Side-chain changes in a nanobody against a halobacterial DUF5615 protein

The target is a DUF5615 domain-containing protein from Halobacteria: MQILCDQNVPQKYVDALSDTGGITVSTVREKLSADASDQEIAMYAADNDWVILTNDSDFFGDGREFGLLVYSQLEDPRPGEIIDAVQAIDSAYETNSEVVEVVPDGWV

The starting binder is a 116-residue nanobody: QLQLVESGGGLVQAGGSMRLSCAASGSISNAAIGWHRQAPGKQRELVAAIISEFTYYDDSVKGRFTISRDNTKNTVYLQMNSLKVEDTAVYYCARLGGPRPSYIYWGQGTQVTVSS

Predicted structure:
Amino acid sequence: MQILCDQNVPQKYVDALSDTGGITVSTVREKLSADASDQEIAMYAADNDWVILTNDSDFFGDGREFGLLVYSQLEDPRPGEIIDAVQAIDSAYETNSEVVEVVPDGWV
Amino acid sequence: QLQLVESGGGLVQAGGSMRLSCAASGSISNAAIGWHRQAPGKQRELVAAIISEFTYYDDSVKGRFTISRDNTKNTVYLQMNSLKVEDTAVYYCARLGGPRPSYIYWGQGTQVTVSS
Repeated sequence: MQILCDQNVPQKYVDALSDTGGITVSTVREKLSADASDQEIAMYAADNDWVILTNDSDFFGDGREFGLLVYSQLEDPRPGEIIDAVQAIDSAYETNSEVVEVVPDGWV
Repeated sequence: QLQLVESGGGLVQAGGSMRLSCAASGSISNAAIGWHRQAPGKQRELVAAIISEFTYYDDSVKGRFTISRDNTKNTVYLQMNSLKVEDTAVYYCARLGGPRPSYIYWGQGTQVTVSS
């Protein structure tokens, strides 16, 4: 699975994902810019088959052509829980663009 | 497999209000649930969605429709206010995404008819 972390994703999740085999991770800052619009992020993710990791609803729209992983900043899940959930989701899905899941709930 | 059953549709005058219900066969606390609609001769379109504490609305219904979830009743609601004739459609609730093949189930839907 290829995971693109939006600008608000804490570094602890980016670092944990980066240390996990079988997962490719990058950030919006690395692939685009720190001030990239949601439309630019969505287009890049769709064109390059990325699953976006985010903590808000900005990416849910009809016609979405990329996968979506949502975490709760308020619940502040541990990095290991996010990793375990992502690995389980990666095993359960054949197509990145069809992923729509809350992490880690229901997967760990 | 999660089964979702729609109810609450009917006939209403333009400007009126109606609440739709989506009863689930199991827990929905971890599921992304969407309300979709299909007008005659048109493709099914996503109208509103709820995932965790987050909500999404299509621009055509924003400010008029409200999606909510009651996890104790395993039910998702769509409150529709200021209804317009163009809101006339069959409304379906379904899980967004999910591992194949068990994640999408389209029920019979519930007819909403808005008269002028």

Numbering runs sequentially along each chain, without an antibody scheme. All structures and outcomes here come from computation rather than measurement.

The site centres on a hydrophobic patch formed by the target's helical F60 and strand residues V70 and V102, bordered by polar and acidic groups. The starting binder lays I51, F54 and Y56 of CDR2 across this patch. Its CDR1 residue N30 rests against target D105 and G106, and its CDR3 residue R95 forms a salt bridge with target E101. Each candidate is built on the incumbent, the best design so far, and compared with it.

1. The binder bearing A32L+I51W+F54L+T55I is predicted to hold the target far better than the starting design and becomes the incumbent. The pose shifts. W51 keeps target V70 and V102 but trades F60 for Y71 and S72, while L32 in CDR1 now reaches that phenylalanine. The smaller L54 retains only target N55 and F60, and I55 preserves a backbone hydrogen bond to target S57. Binder S52 and E53 gain hydrogen bonds to target E75 and the Q73 backbone, respectively. The broad indole plausibly seats CDR2 along the strand, though no single substitution can be credited.

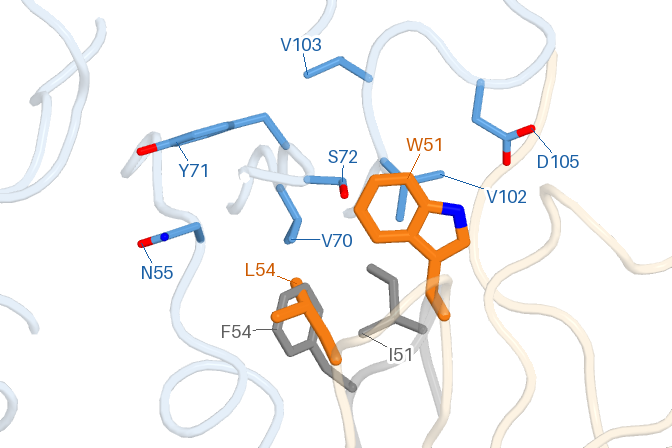
I51W and F54L near target N55, V70, Y71, S72 and V102, with old side chains gray, new ones orange and target residues blue. Throughout, dashed lines are the polar contacts of just the one model drawn; the description keeps to bonds found in a majority of the models.

2. Variant I104S behaves as an improved binder in the model and is carried forward. Neither side chain at this CDR3 position makes lasting contact with the target. Elsewhere, interactions seen in the starting design return: binder R95 pairs with target E101, and the binder's G98 backbone hydrogen-bonds to target Y93. The effect is presumably indirect, perhaps through how CDR3 settles.

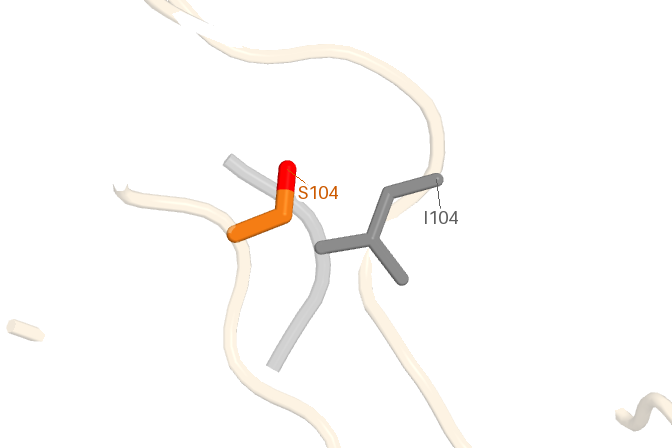
I104S, with no target residue close enough to be drawn.

3. With A31L+L54W+Y56L+R95K, the binder is expected to bind far less tightly. No reliable pose emerges, so only the old contacts can guide us. Tryptophan may crowd the space that L54 occupies beside target N55 and F60, Y56L removes a ring from target F60 and G61, and lysine may not reproduce arginine's pairing with target E101. Their effects cannot be separated.

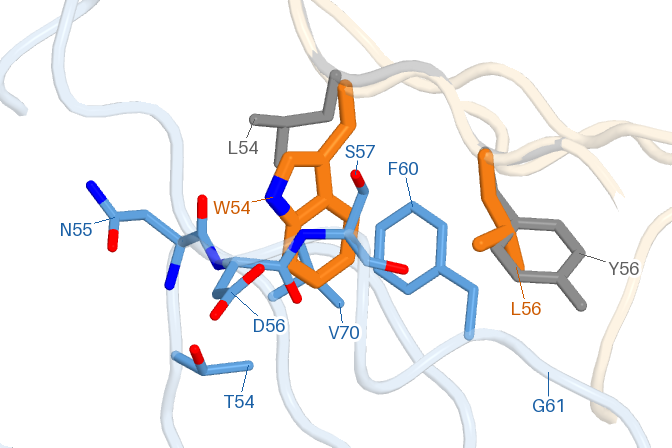
L54W and Y56L, laid onto the earlier design's pose, beside target N55, S57, F60 and G61.

4. The set A31F+L54S+R95N+P99I falls far short of the incumbent in the prediction. Again the binder cannot be placed with confidence. Serine withdraws a hydrophobic partner from target F60, and asparagine cannot form the salt bridge to target E101. Either loss could matter, as could the changes at binder positions 31 and 99, which previously only graze the target.

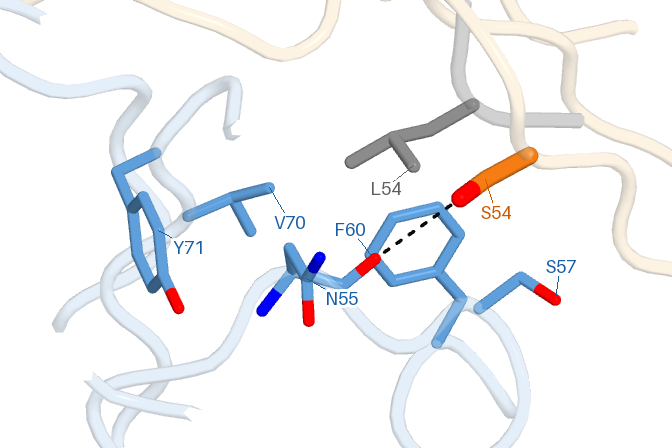
L54S among target N55, S57, F60, V70 and Y71.

5. The candidate carrying A31I+W51L is computed to stick far worse than the incumbent. I31 finds no stable partner. L51 lies against target F60, V70 and V102 but gives up Y71 and S72, and neighbouring binder S52 loses its hydrogen bonds to target S72 and E75. This suggests that the tryptophan both covers the patch and positions the polar residues next to it.

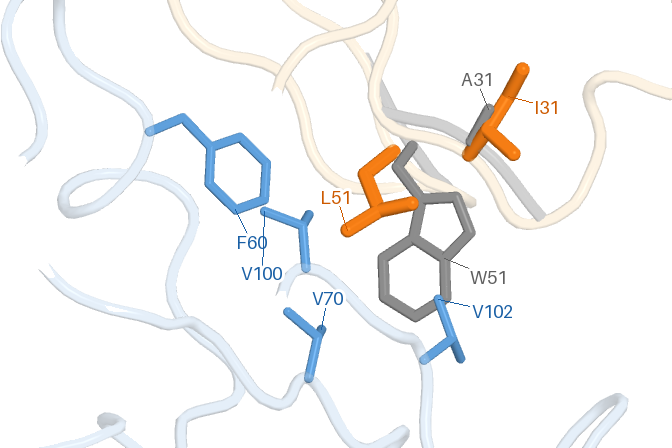
W51L and A31I near target F60, V70, V100 and V102, with the old binder laid onto the new pose.

6. Variant W51F+E53A is modelled as a severely compromised binder. F51 keeps most of the indole's partners, losing target Y71. Alanine, however, abandons the hydrogen bonds that E53 makes to target S72 and the backbone of Q73 and L74. The links from binder S52 to target E75 and from binder R95 to target E101 also disappear. A new hydrogen bond between binder N30 and target D105 evidently does not compensate.

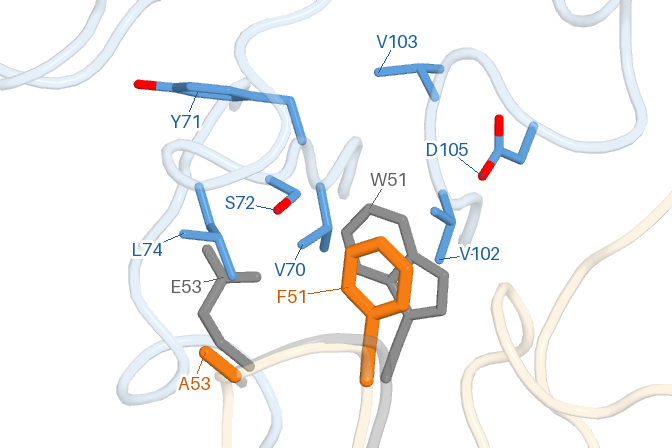
W51F and E53A beside target V70, Y71, S72, L74 and V102.

7. With N30T+W51L+L54F+L96I, predicted binding is weaker. Several contacts look attractive: T30 hydrogen-bonds to target D105, F54 spreads over the surface it covered at the start, and I96 meets target F60. But L51 holds only target V102, binder S52 loses its hydrogen bonds, and binder R95 switches from target E101 to D105. Added packing elsewhere seems a poor exchange for the arrangement around W51.

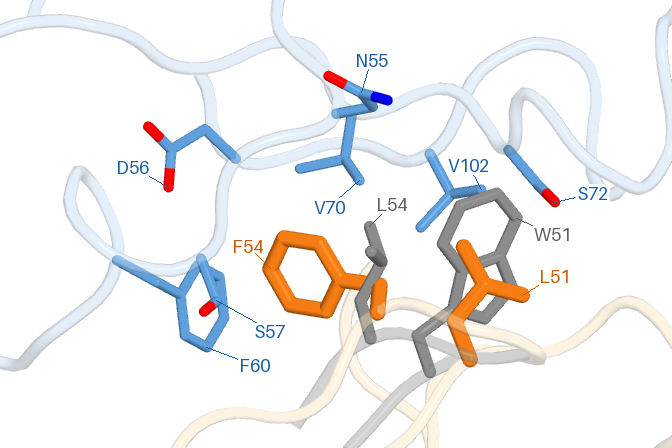
L54F and W51L with target N55, D56, S57, F60, V70 and V102.

8. W51V underperforms the incumbent by a wide computed margin. Valine touches target F60 and V102 but leaves the stretch from V70 to S72. Binder S52 also loses its bond to target E75, and binder E53 no longer rests against target S72. This substitution isolates position 51, and it argues that hydrophobicity is not enough without the indole's size and shape.

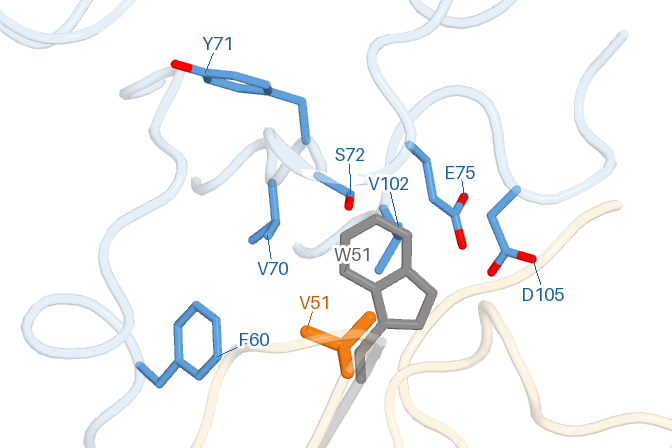
W51V amid target F60, V70, Y71, S72, E75 and V102.

9. The binder bearing E53F is predicted to grip the target far worse, and the model settles on no trustworthy pose. The glutamate can accept hydrogen bonds from the target's S72 to L74 loop, which a phenyl ring cannot do. Although target L74 offers a hydrophobic neighbour, this spot appears to call for a polar partner.

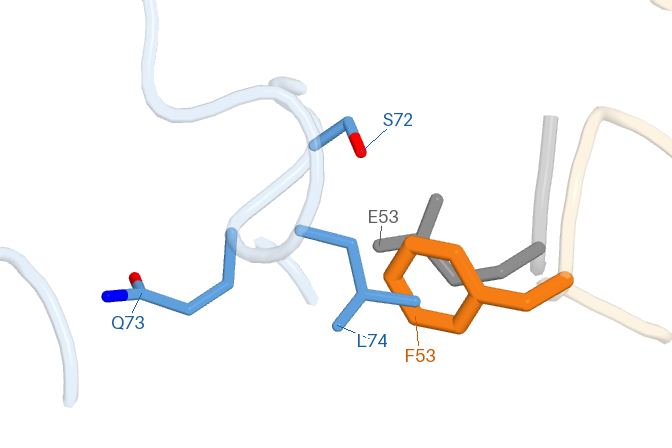
E53F beside target S72, Q73 and L74.

10. Variant L32Q+I55L+G98F+P101H comes out of the calculation as a much poorer binder. Its placement is uncertain, so explanations are tentative. Glutamine puts a polar amide where leucine meets target F60, and replacing a glycine and a proline may reshape CDR3. Binder position 55 bonds to target S57 through its backbone, which leucine could in principle still do.

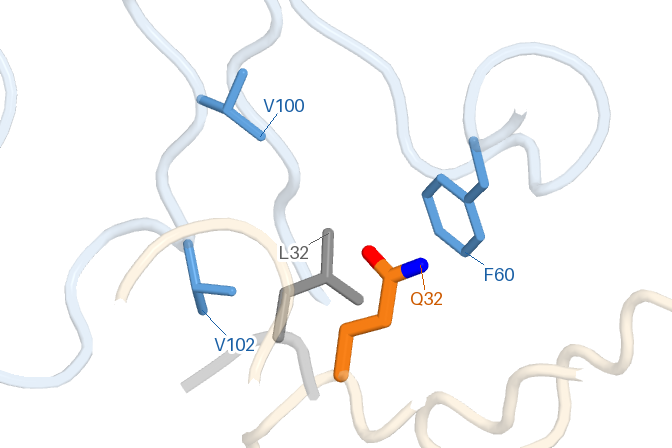
L32Q near target F60, V100 and V102.

11. With N30T+G97M, the binder is expected to bind far more tightly, and it becomes the incumbent. T30 keeps target D105 and adds G106. In CDR3, where G97 only brushed the surface, the M97 backbone hydrogen-bonds to target R64. Binder L96 now lies against target F60 and binder P99 against target E65 and E98, while the bond from binder G98 to target Y93 is lost. Replacing a flexible glycine may favor a better-fitting loop, but neither substitution is tested alone.

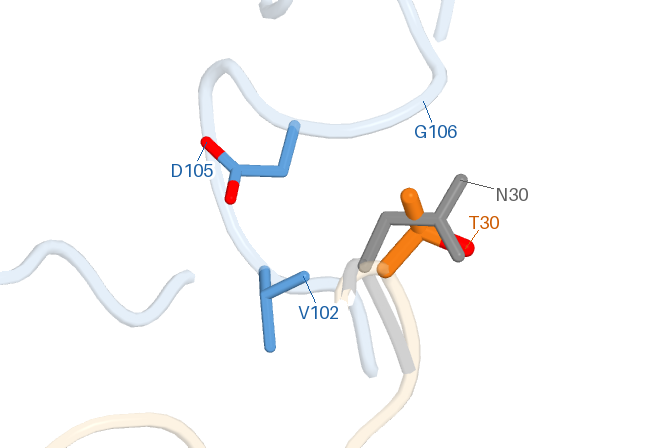
N30T with target V102, D105 and G106.

12. M97E ranks below the incumbent in predicted binding. The backbone bond to target R64 goes, and E97 lies against target E101, which loses its salt bridge with binder R95. Placing one carboxylate beside another plausibly disturbs that pairing. Glutamate suits binder position 53, where it meets backbone groups, but here it faces an acidic surface.

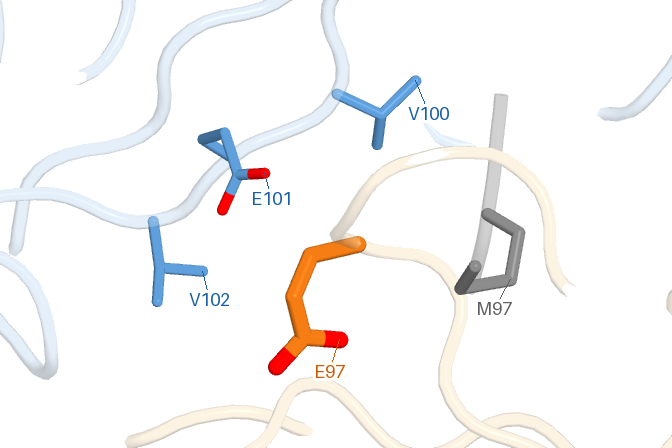
M97E near target V100, E101 and V102, with the old binder laid onto the new pose.

13. The candidate carrying R95N+P99Q is computed to hold on far worse than the incumbent. N95 has no persistent contact to replace the salt bridge with target E101, and Q99 leaves target E65 and only skims E98. Binder M97 and G98 find new partners in target V102 and V100, but the loop's contacts with target F60 and R64 are lost. Both the arginine's charge and the proline's rigidity may help keep CDR3 in place.

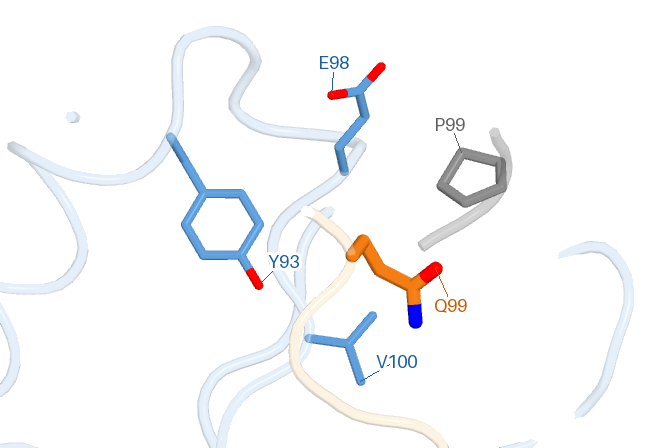
P99Q near target Y93, E98 and V100, with the old binder laid onto the new pose.

14. Variant Y56K+L96I+G98A+P101A behaves as a greatly weakened binder in the model. K56 retains target F60 and G61 and adds S57, so its contacts alone do not explain the drop. In CDR3, I96 slips away from target F60, and although A98 meets target E98, binder P99 loses both that residue and target E65. Binder S52 also releases target S72. The damage may be spread over both loops.

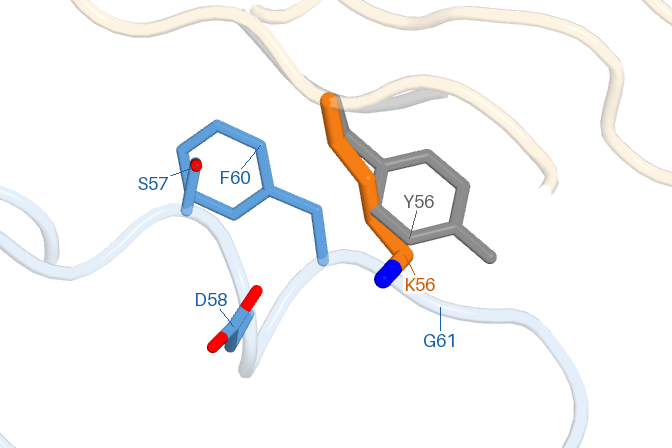
Y56K beside target S57, D58, F60 and G61.

15. With A31I+L32A+M97G+R100P, modelled binding is far looser. The pose shifts, A32 touches target V102 in place of F60, and binder L54 also leaves that ring. G97 lacks the bond to target R64. Binder R100 had offered a salt bridge to target E65 and a backbone hydrogen bond to target E98; proline, with neither charge nor an amide hydrogen, instead rests on target W107. Hydrophobic and electrostatic losses probably combine.

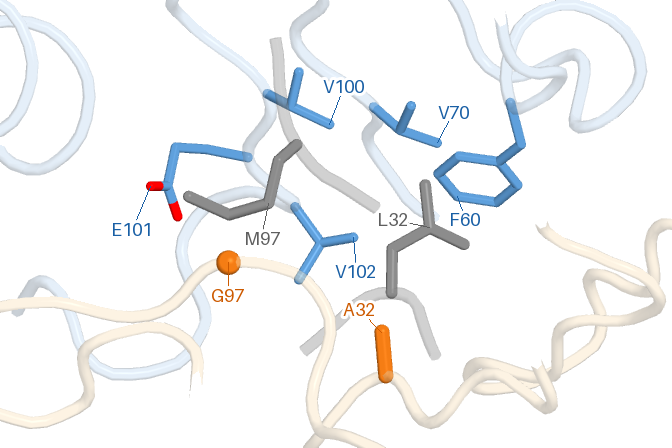
L32A and M97G with target F60, V70, V100, E101 and V102.

16. The pair W51L+L54F trails far behind the incumbent in the prediction. No dependable pose is found. These substitutions were also part of candidate 7, and the result again suggests that a ring at binder position 54 cannot make up for removing the indole, which in the incumbent spans target V70, Y71, S72, V102 and D105.

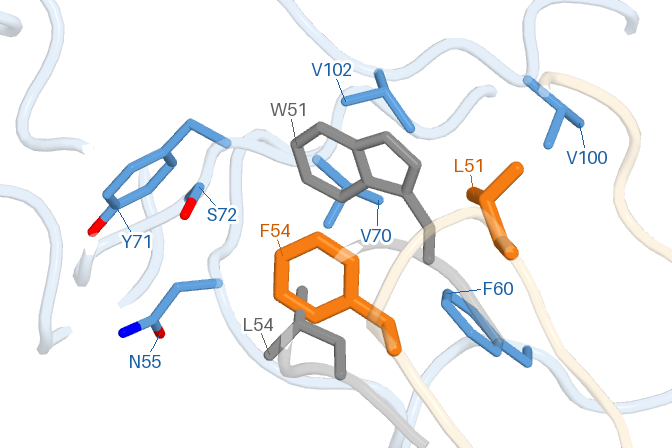
W51L and L54F among target N55, F60, V70, Y71, S72 and V102.

The best design overall is candidate 11, which carries N30T+A32L+I51W+F54L+T55I+G97M+I104S. It is predicted to bind far better than the start, through a confidently modelled interface.

Its sequence is: QLQLVESGGGLVQAGGSMRLSCAASGSISTALIGWHRQAPGKQRELVAAIWSELIYYDDSVKGRFTISRDNTKNTVYLQMNSLKVEDTAVYYCARLMGPRPSYSYWGQGTQVTVSS

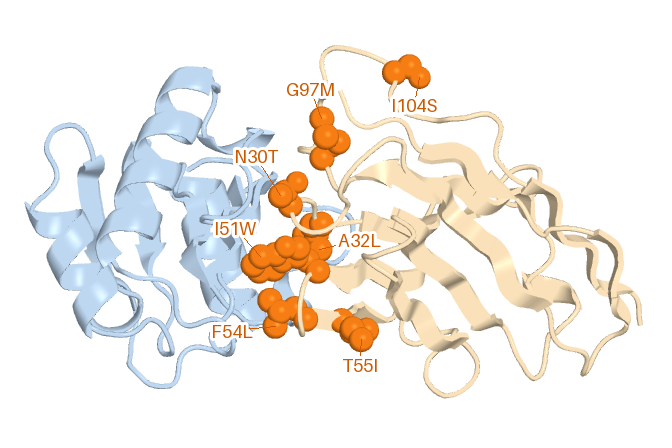
The whole final complex, with the target pale blue, the binder pale orange and side chains that differ from the start as orange spheres.

The predictions favor a binder with tryptophan at position 51, lying across target V70 to S72 and V102. Beside it, they favor hydrogen-bonding side chains, S52 and E53, for the target's S72 to E75 loop. Target F60 is best surrounded by hydrophobic groups, here binder L32, L54, Y56 and L96, while binder T30 covers the edge at target D105 and G106. In CDR3, the preferred design offers R95 and R100 to target E101 and E65, with M97 and P99 apparently supporting the loop's fit and serine at 104 helping indirectly.

The evidence is cleanest at binder positions 51, 53, 97 and 104, which are changed singly; the other preferences are inferred from combined substitutions. The models argue against shrinking W51, making E53 hydrophobic, putting an acid at position 97, removing the CDR3 arginines, or placing small or polar side chains around target F60.